# Reading a nanobody's interface with a Fis-like protein

The target is a putative Fis-like DNA-binding protein from Pseudomonadota, and the binder is a nanobody of 118 residues.

Target sequence: MNVVPSRPEVSRGSPKSPLREHVAQVVRRYLRDLDGCDVNDLYNMVLHEMEIPLLVEVLNHCEGNQSRAAALLGIHRATLRKKLKEYGLV

Starting design: EVQLQASGGGLVQPGGSLRLSCAASGITSDYVVYSWYRQAPGKQREVVATITPKGVAQYQDSVEGRFTISRDMAKNTVYLQMNSLKPEDTAVYFCNALDYGYGIVHYWGQGTQVTVSS

In silico complex, binder last:
Amino acid sequence: MNVVPSRPEVSRGSPKSPLREHVAQVVRRYLRDLDGCDVNDLYNMVLHEMEIPLLVEVLNHCEGNQSRAAALLGIHRATLRKKLKEYGLV
Amino acid sequence: EVQLQASGGGLVQPGGSLRLSCAASGITSDYVVYSWYRQAPGKQREVVATITPKGVAQYQDSVEGRFTISRDMAKNTVYLQMNSLKPEDTAVYFCNALDYGYGIVHYWGQGTQVTVSS
């Protein structure tokens, strides 16, 4: 059969709902649920939902080596350490 | 219902050792960071040690080399081995579970007092 394959299949490990879609859904839900209150912490709320699991998983991968983790993340080691302290991860 | 129960505190002389235990129940997530925090009188609560789901530990600079965080997966218990204790380690110690798999949720245990004094 394979006369005209339409597209190569995506790898098995790829999620059906990409990260950008999950972020949009969470933000829409938060905005819908504001109920007229002046909430000024939406940026940090969304940022923490993403940064905390990112940092934990990268630390796991790098076996706790903060210099390797910072290099993998593309940020300075001092920046990583500040974020880890902010989130109670160090 | 999630419950964290910390125990093992007490009075100890400088240079001594204590082992804190935190028994966790009701946690069903595989994405949990366990931490020990401490709070001295008049001070803000601070992180002392953390351990990730993969067993990766991180320590506050002032305790590194003296304290060791570990976990027993079969008993759902997290430990803090505290060696070479100093008077500045005197504080109430709390265990914390940070579930990062389904939102960001912190669960706190009751504190256990550690007093380092001659």
């Amino acid at each position: 059969m394979n006369v005209v394959p339409s597209r190569p299949e995506v790898s098995r490990g790829s999620p059906k709902s990409p990260l950008r879609e999950h972020v949009a859904q969470v933000v829409r839900r938060y905005l819908r649920d504001l109920d007229g209150c002046d909430v000024n912490d939406l940026y940090n709320m969304v940022l923490h939902e993403m940064e905390i699991p990112l940092l934990v998983e990268v630390l796991n991968h790098c076996e706790g080596n903060q210099s390797r983790a910072a290099a993998l993340l593309g940020i300075h080691r001092a920046t990583l350490r500040k974020k880890l302290k902010e989130y109670g991860l160090v | 219902e999630v419950q964290l129960q910390a125990s093992g505190g007490g009075l100890v002389q400088p240079g001594g050792s204590l082992r804190l235990s935190c028994a966790a129940s009701g946690i069903t997530s595989d994405y949990v960071v366990y931490s020990w925090y401490r709070q001295a009188p008049g001070k803000q609560r601070e992180v002392v040690a953390t351990i990730t789901p993969k067993g990766v530990a991180q320590y506050q600079d002032s305790v590194e080399g003296r304290f060791t965080i570990s976990r027993d997966m079969a008993k759902n218990t997290v430990y803090l081995q505290m060696n070479s204790l100093k008077p500045e380690d005197t504080a109430v110690y709390f265990c914390n579970a940070l579930d990062y798999g389904y939102g960001i949720v912190h669960y706190w245990g009751q504190g256990t007092q550690v007093t380092v004094s001659s």

Numbering runs sequentially along each chain and follows no antibody scheme. Every structure and binding outcome here is predicted by computation, and none is measured.

The starting design sits against the target's C-terminal helices and loops. In CDR1, V33 rests on target V56 and L89. In CDR2, T50 meets target L89, T52 and K54 meet target N60, and Q58 reaches target G64, Q66 and V90, while the binder's own V56 lies against target E63. In CDR3, Y100 covers target P53, V56 and E57, and I104 touches target E49 and I52. From the framework, V47 meets target G88 and V90, and D61 forms a salt bridge with target R81.

Each mutant adds one binder substitution to the running best, which begins as this design.

## Y100K

Does Y100K help or harm binding?

Result: It is predicted to harm it greatly, so Y100 stays. The tyrosine lies across target P53, V56 and E57 and hydrogen bonds to E57. Lysine might seem a good partner for that glutamate, but the mutant cannot be placed on the target with confidence. A flexible, charged chain is probably a poor replacement for a ring on this largely nonpolar patch.

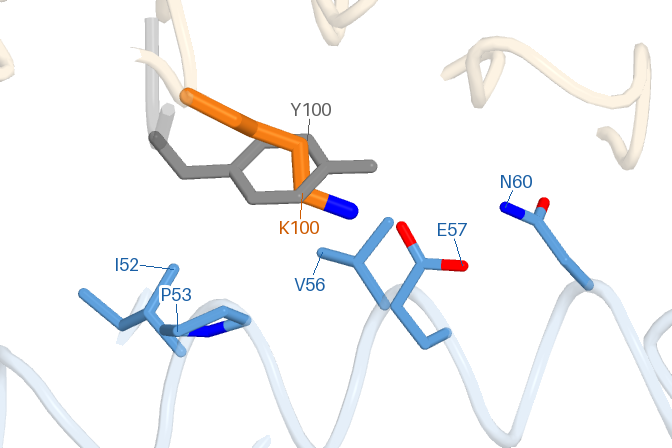
Y100K laid onto the earlier pose near target P53, V56 and E57, with the old side chain gray, the new one orange and target residues blue. In every panel, a dashed line is a polar contact in that particular model; the discussion ignores those that don't recur across predictions.

## V33Y

Does V33Y impair binding?

Result: Yes, predicted binding is impaired, and V33 is kept. Valine fits against target V56 and L89, both hydrophobic. The much larger tyrosine may be hard to accommodate in this version of the binder, but with no reliable pose for the mutant, the cause is uncertain.

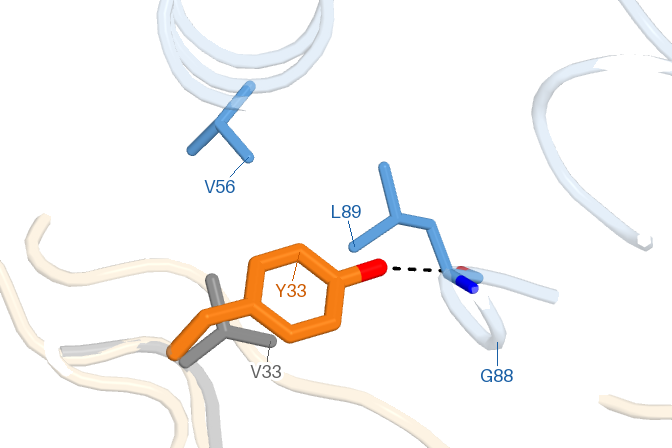
V33Y beside target V56, G88 and L89.

## Q58I

Should you expect Q58I to leave binding intact, or change it?

Result: Expect it to stay about intact, and the running best keeps Q58. Glutamine hydrogen bonds to target Q66 and the backbone of G64, and touches V90. Isoleucine gives up these contacts and settles against target L59, a hydrophobic gain that may offset the losses.

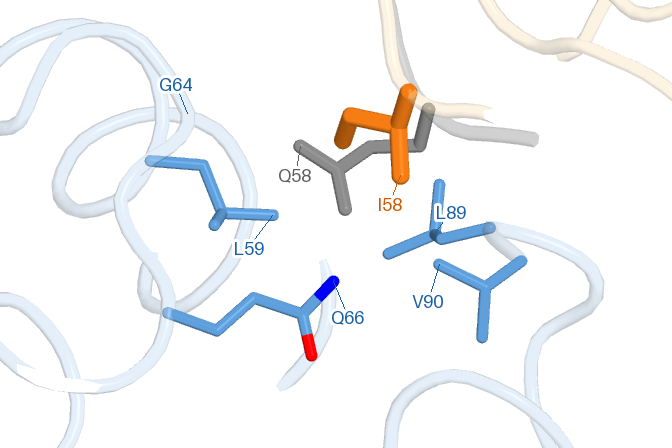
Q58I among target L59, G64, Q66 and V90.

## L98Y

What consequence does L98Y have for binding?

Result: Predicted binding becomes weaker, so L98 remains. This CDR3 leucine only grazes target I52 and L89. Tyrosine presses against I52, but binder I104 loses its own contact there. The ring seems to displace a neighbor instead of adding to the interface.

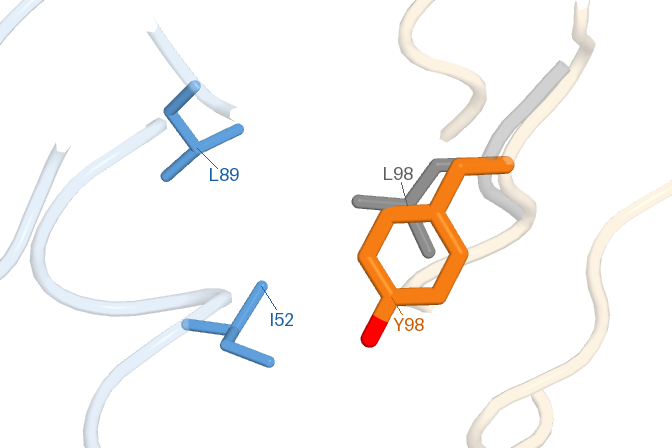
L98Y near target I52 and L89.

## P53N

What is the effect of P53N?

Result: Positive, in the prediction, and this mutant becomes the running best. The binder's CDR2 proline just brushes target V56 and N60, and cannot donate a hydrogen bond. Asparagine forms one with N60, which binder T52 already engages. A short amide suits this polar spot, and the added bond plausibly explains the gain.

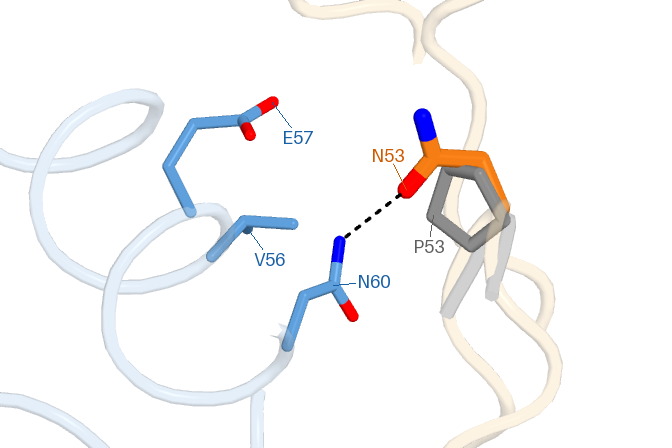
P53N next to target V56, E57 and N60.

## V33Y in the presence of N53

Does V33Y now compromise recognition of the target?

Result: No, predicted recognition is essentially unaffected, and V33 is retained. Tyrosine preserves valine's contacts with target V56 and L89 and hydrogen bonds to the backbone of target Y87.

Its neighbors adjust. Binder S35 and T50 bond to the backbone of target G88, and T50 releases that of L89. Binder Y100 gains target I52 but loses its bond to E57. These exchanges may cancel out. The same substitution fares worse without N53, so an outcome can depend on the rest of the design.

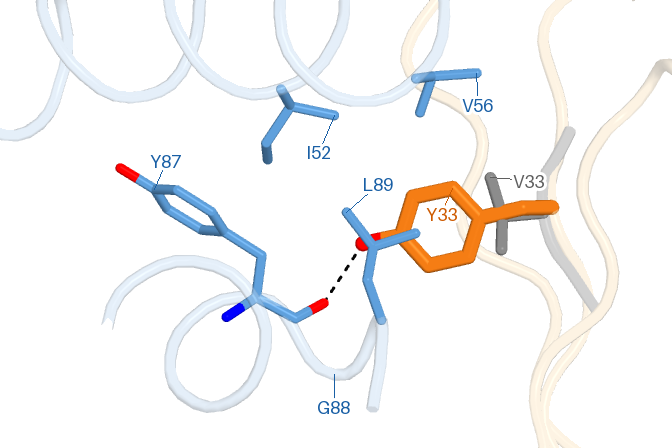
V33Y near target V56, Y87, G88 and L89, with the old binder laid onto the new pose.

## T50A

Does T50A help or harm binding?

Result: It is predicted to help, and A50 joins N53 in the running best. Threonine touches target L89 and hydrogen bonds to its backbone, whereas alanine keeps only the nonpolar contact. Binder Q58 gains target L59, and binder Y100 gains target I52 while losing its bond to E57. The smaller side chain may let hydrophobic surfaces settle together, outweighing the lost hydrogen bonds.

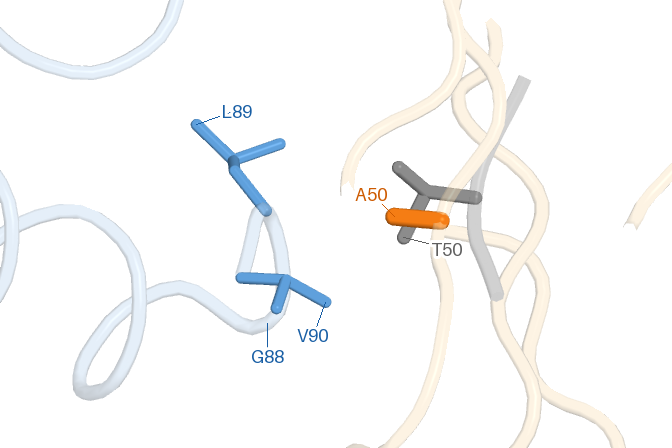
T50A beside target G88, L89 and V90.

## Y59L

Does Y59L impair binding?

Result: No, predicted binding is left intact, and the running best is unchanged. Binder Y59, in CDR2, skims target R81 and V90, and leucine skims only V90. The ring apparently contributes little at this edge of the interface.

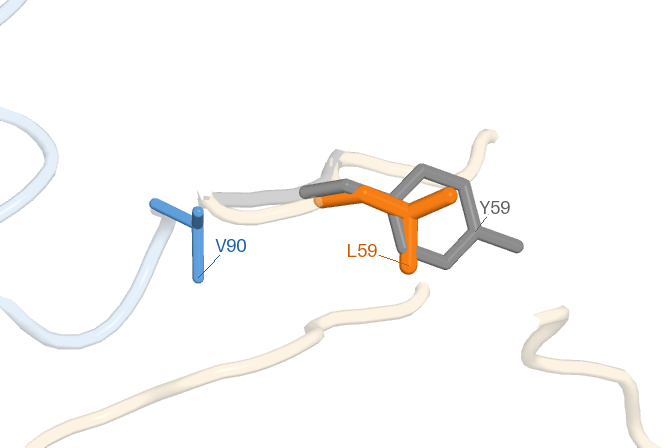
Y59L near target V90.

## Q58F

Should you expect Q58F to leave binding intact, or change it?

Result: Expect a change for the worse, so Q58 stays. Glutamine now touches target L59 and V90 as well as bonding to G64 and Q66. Phenylalanine lies against L59, G64 and V90, but cannot make those hydrogen bonds. New bonds from binder S35 to the target G88 backbone and from binder Y100 to target E57 do not make up the difference.

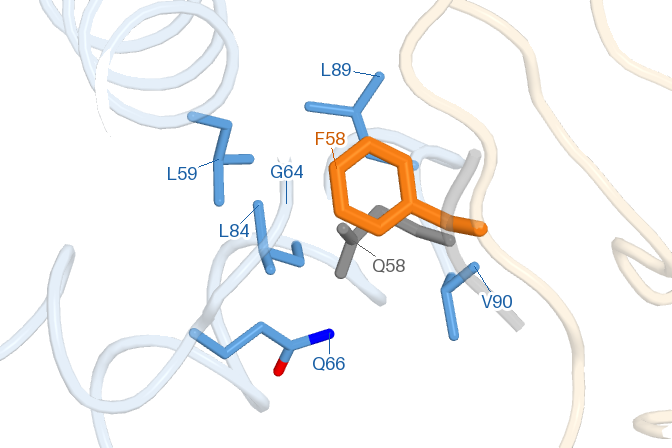
Q58F among target L59, G64, Q66 and V90.

## G103F

What consequence does G103F have for binding?

Result: Practically none is predicted, and G103 is kept. This CDR3 glycine lies just within reach of target E49, and phenylalanine finds no lasting contact at all. A large hydrophobic side chain offers little without a surface to cover.

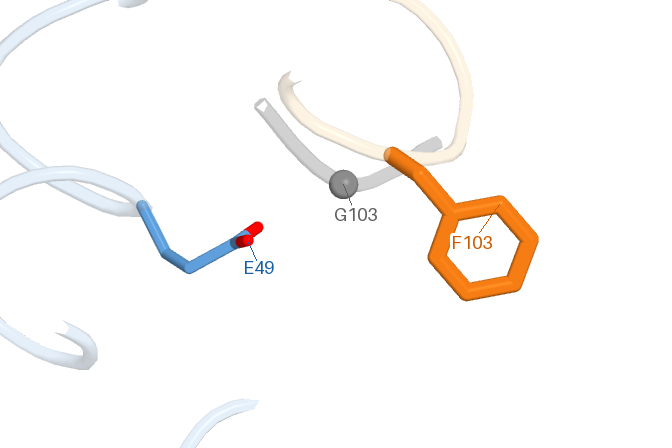
G103F near target E49.

## Y59F

What is the effect of Y59F?

Result: Neutral, as modelled, so Y59 remains. Removing the hydroxyl ends the faint contact with target R81 and leaves the one with V90. Neither the hydroxyl nor that brush with the arginine appears to matter much.

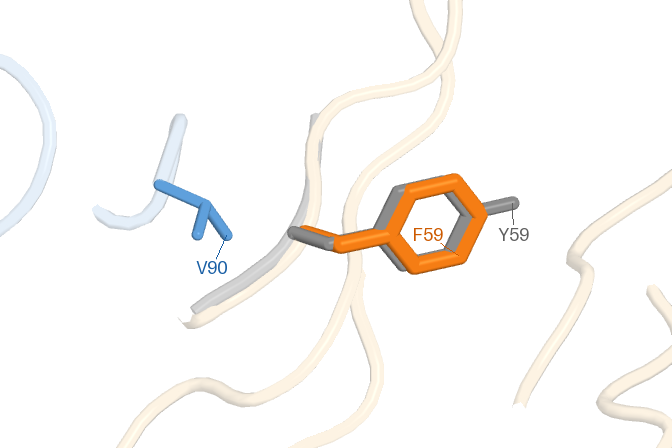
Y59F near target V90.

## Q58V

Does Q58V compromise recognition of the target?

Result: Yes, predicted recognition suffers, and Q58 is retained. Valine keeps the contacts with target L59 and V90 but loses the bonds to G64 and Q66. Binder S35 gains a bond to the target G88 backbone, without rescuing the mutant.

Why does the similar isoleucine break even earlier? There, target L59 is a new contact to set against the lost bonds. Here glutamine already reaches it, so a nonpolar replacement may have less to offer.

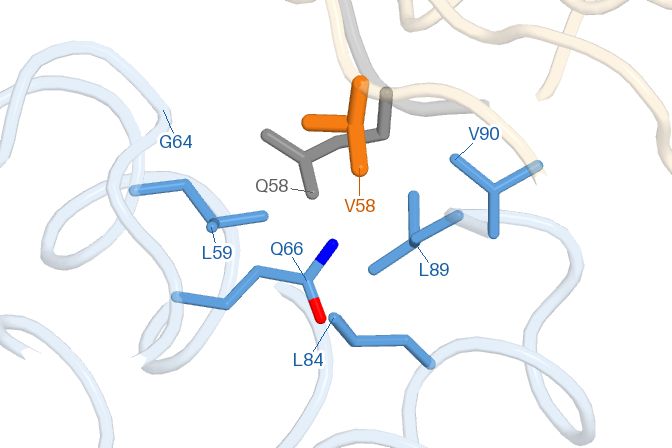
Q58V among target L59, G64, Q66 and V90.

## Y102G

Does Y102G help or harm binding?

Result: Neither, according to the prediction, and Y102 stays. This CDR3 position has no consistent contact with the target as either tyrosine or glycine. Belonging to a binding loop does not guarantee a residue a part in the interface.

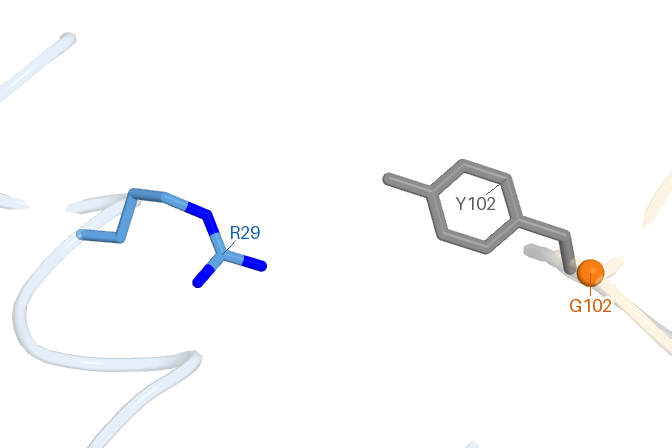
Y102G shown with target R29.

## Y59G

Does Y59G impair binding?

Result: No, computed binding is about the same, and Y59 is kept. Glycine loses tyrosine's light touch on target R81 but still grazes V90, while binder Q58 slips off target L59. Even the whole side chain seems dispensable here, and the Q58 contact with L59 is evidently not decisive alone.

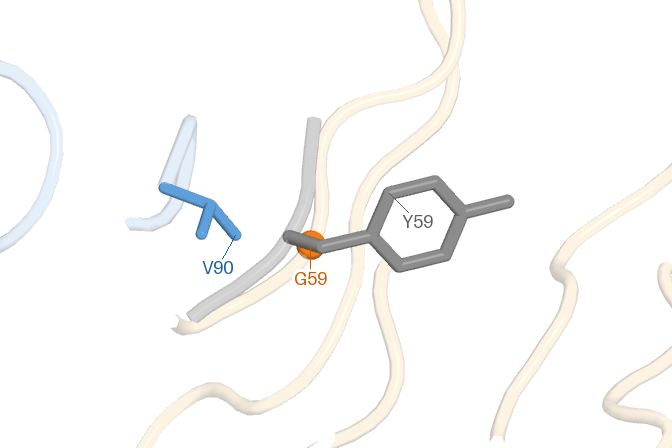
Y59G near target V90.

## Y59V

Should you expect Y59V to leave binding intact, or change it?

Result: Expect it to remain intact, with no change to the running best. Valine retains only the marginal contact with target V90, and binder Q58 again loses target L59. Aromatic, branched or absent, the side chain at binder position 59 makes little predicted difference.

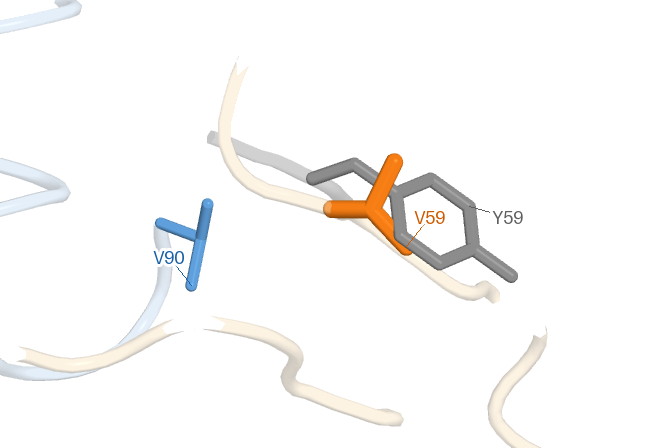
Y59V near target V90.

## Y100E

What consequence does Y100E have for binding?

Result: Binding is predicted to weaken, so Y100 remains. Tyrosine now spans target I52, P53 and V56, while glutamate reaches only V56. A new backbone hydrogen bond from binder I104 to target E49 does not compensate. Since both charges fare badly here, the patch probably prefers a broad, uncharged side chain.

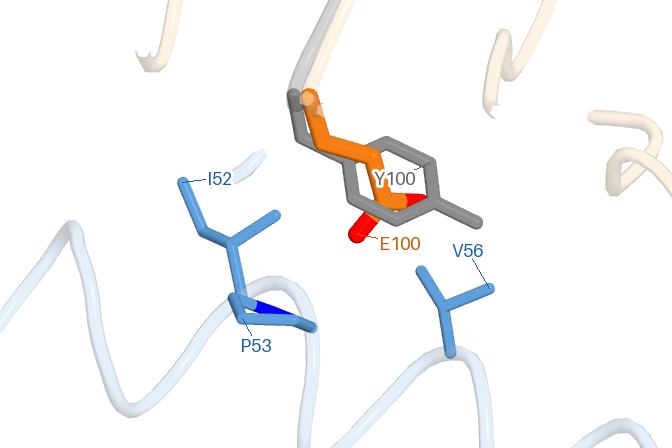
Y100E beside target I52, P53 and V56.

## A50K

What is the effect of A50K?

Result: Negative, and strongly so in the prediction, so A50 is kept. Alanine tucks against target L89, whereas the lysine mutant yields no trustworthy pose. A long, charged side chain probably cannot fit a snug, nonpolar spot where alanine outdoes even threonine.

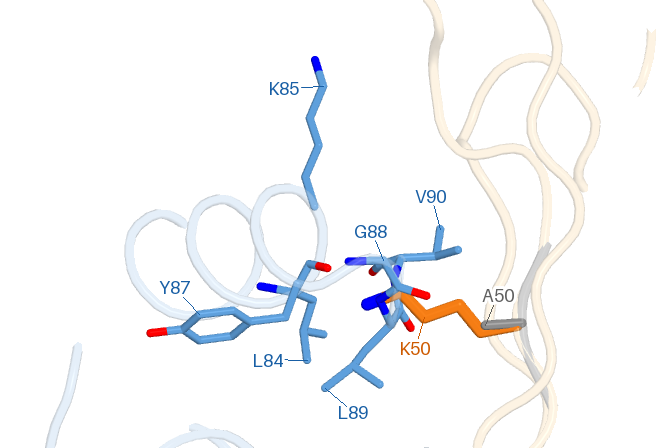
A50K laid onto the earlier pose near target G88, L89 and V90.

## The final design

The best design overall carries P53N and T50A. It is predicted to bind far better than the starting design, although its modelled interface is only moderately confident.

Final sequence: EVQLQASGGGLVQPGGSLRLSCAASGITSDYVVYSWYRQAPGKQREVVAAITNKGVAQYQDSVEGRFTISRDMAKNTVYLQMNSLKPEDTAVYFCNALDYGYGIVHYWGQGTQVTVSS

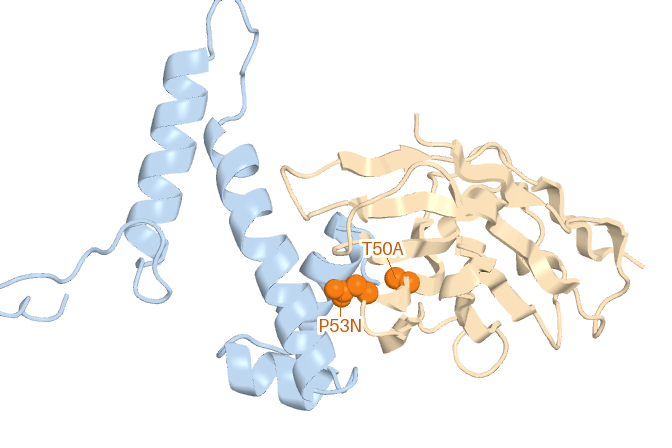
The final complex, with the target pale blue, the binder pale orange and the side chains changed by T50A and P53N as orange spheres.

## What this target wants from a binder

The predictions favor close cover of the target's hydrophobic surface. That means a broad, uncharged side chain such as binder Y100 over target I52, P53 and V56, with binder I104 alongside, and a small one such as binder A50 against target L89. Valine suffices at binder position 33, between target V56 and L89.

At the polar spots they favor amides: binder N53 for target N60, and binder Q58 for target Q66 and the G64 backbone. Binder V47, T52, K54, V56 and D61 also contact the target, but their importance is untested.

Binder positions 59, 102 and 103 tolerate the substitutions tried, without predicted gain. The predictions argue against charge at binder position 100, lysine at 50, tyrosine at 98, and giving up the hydrogen bonds of Q58 for nonpolar contact alone.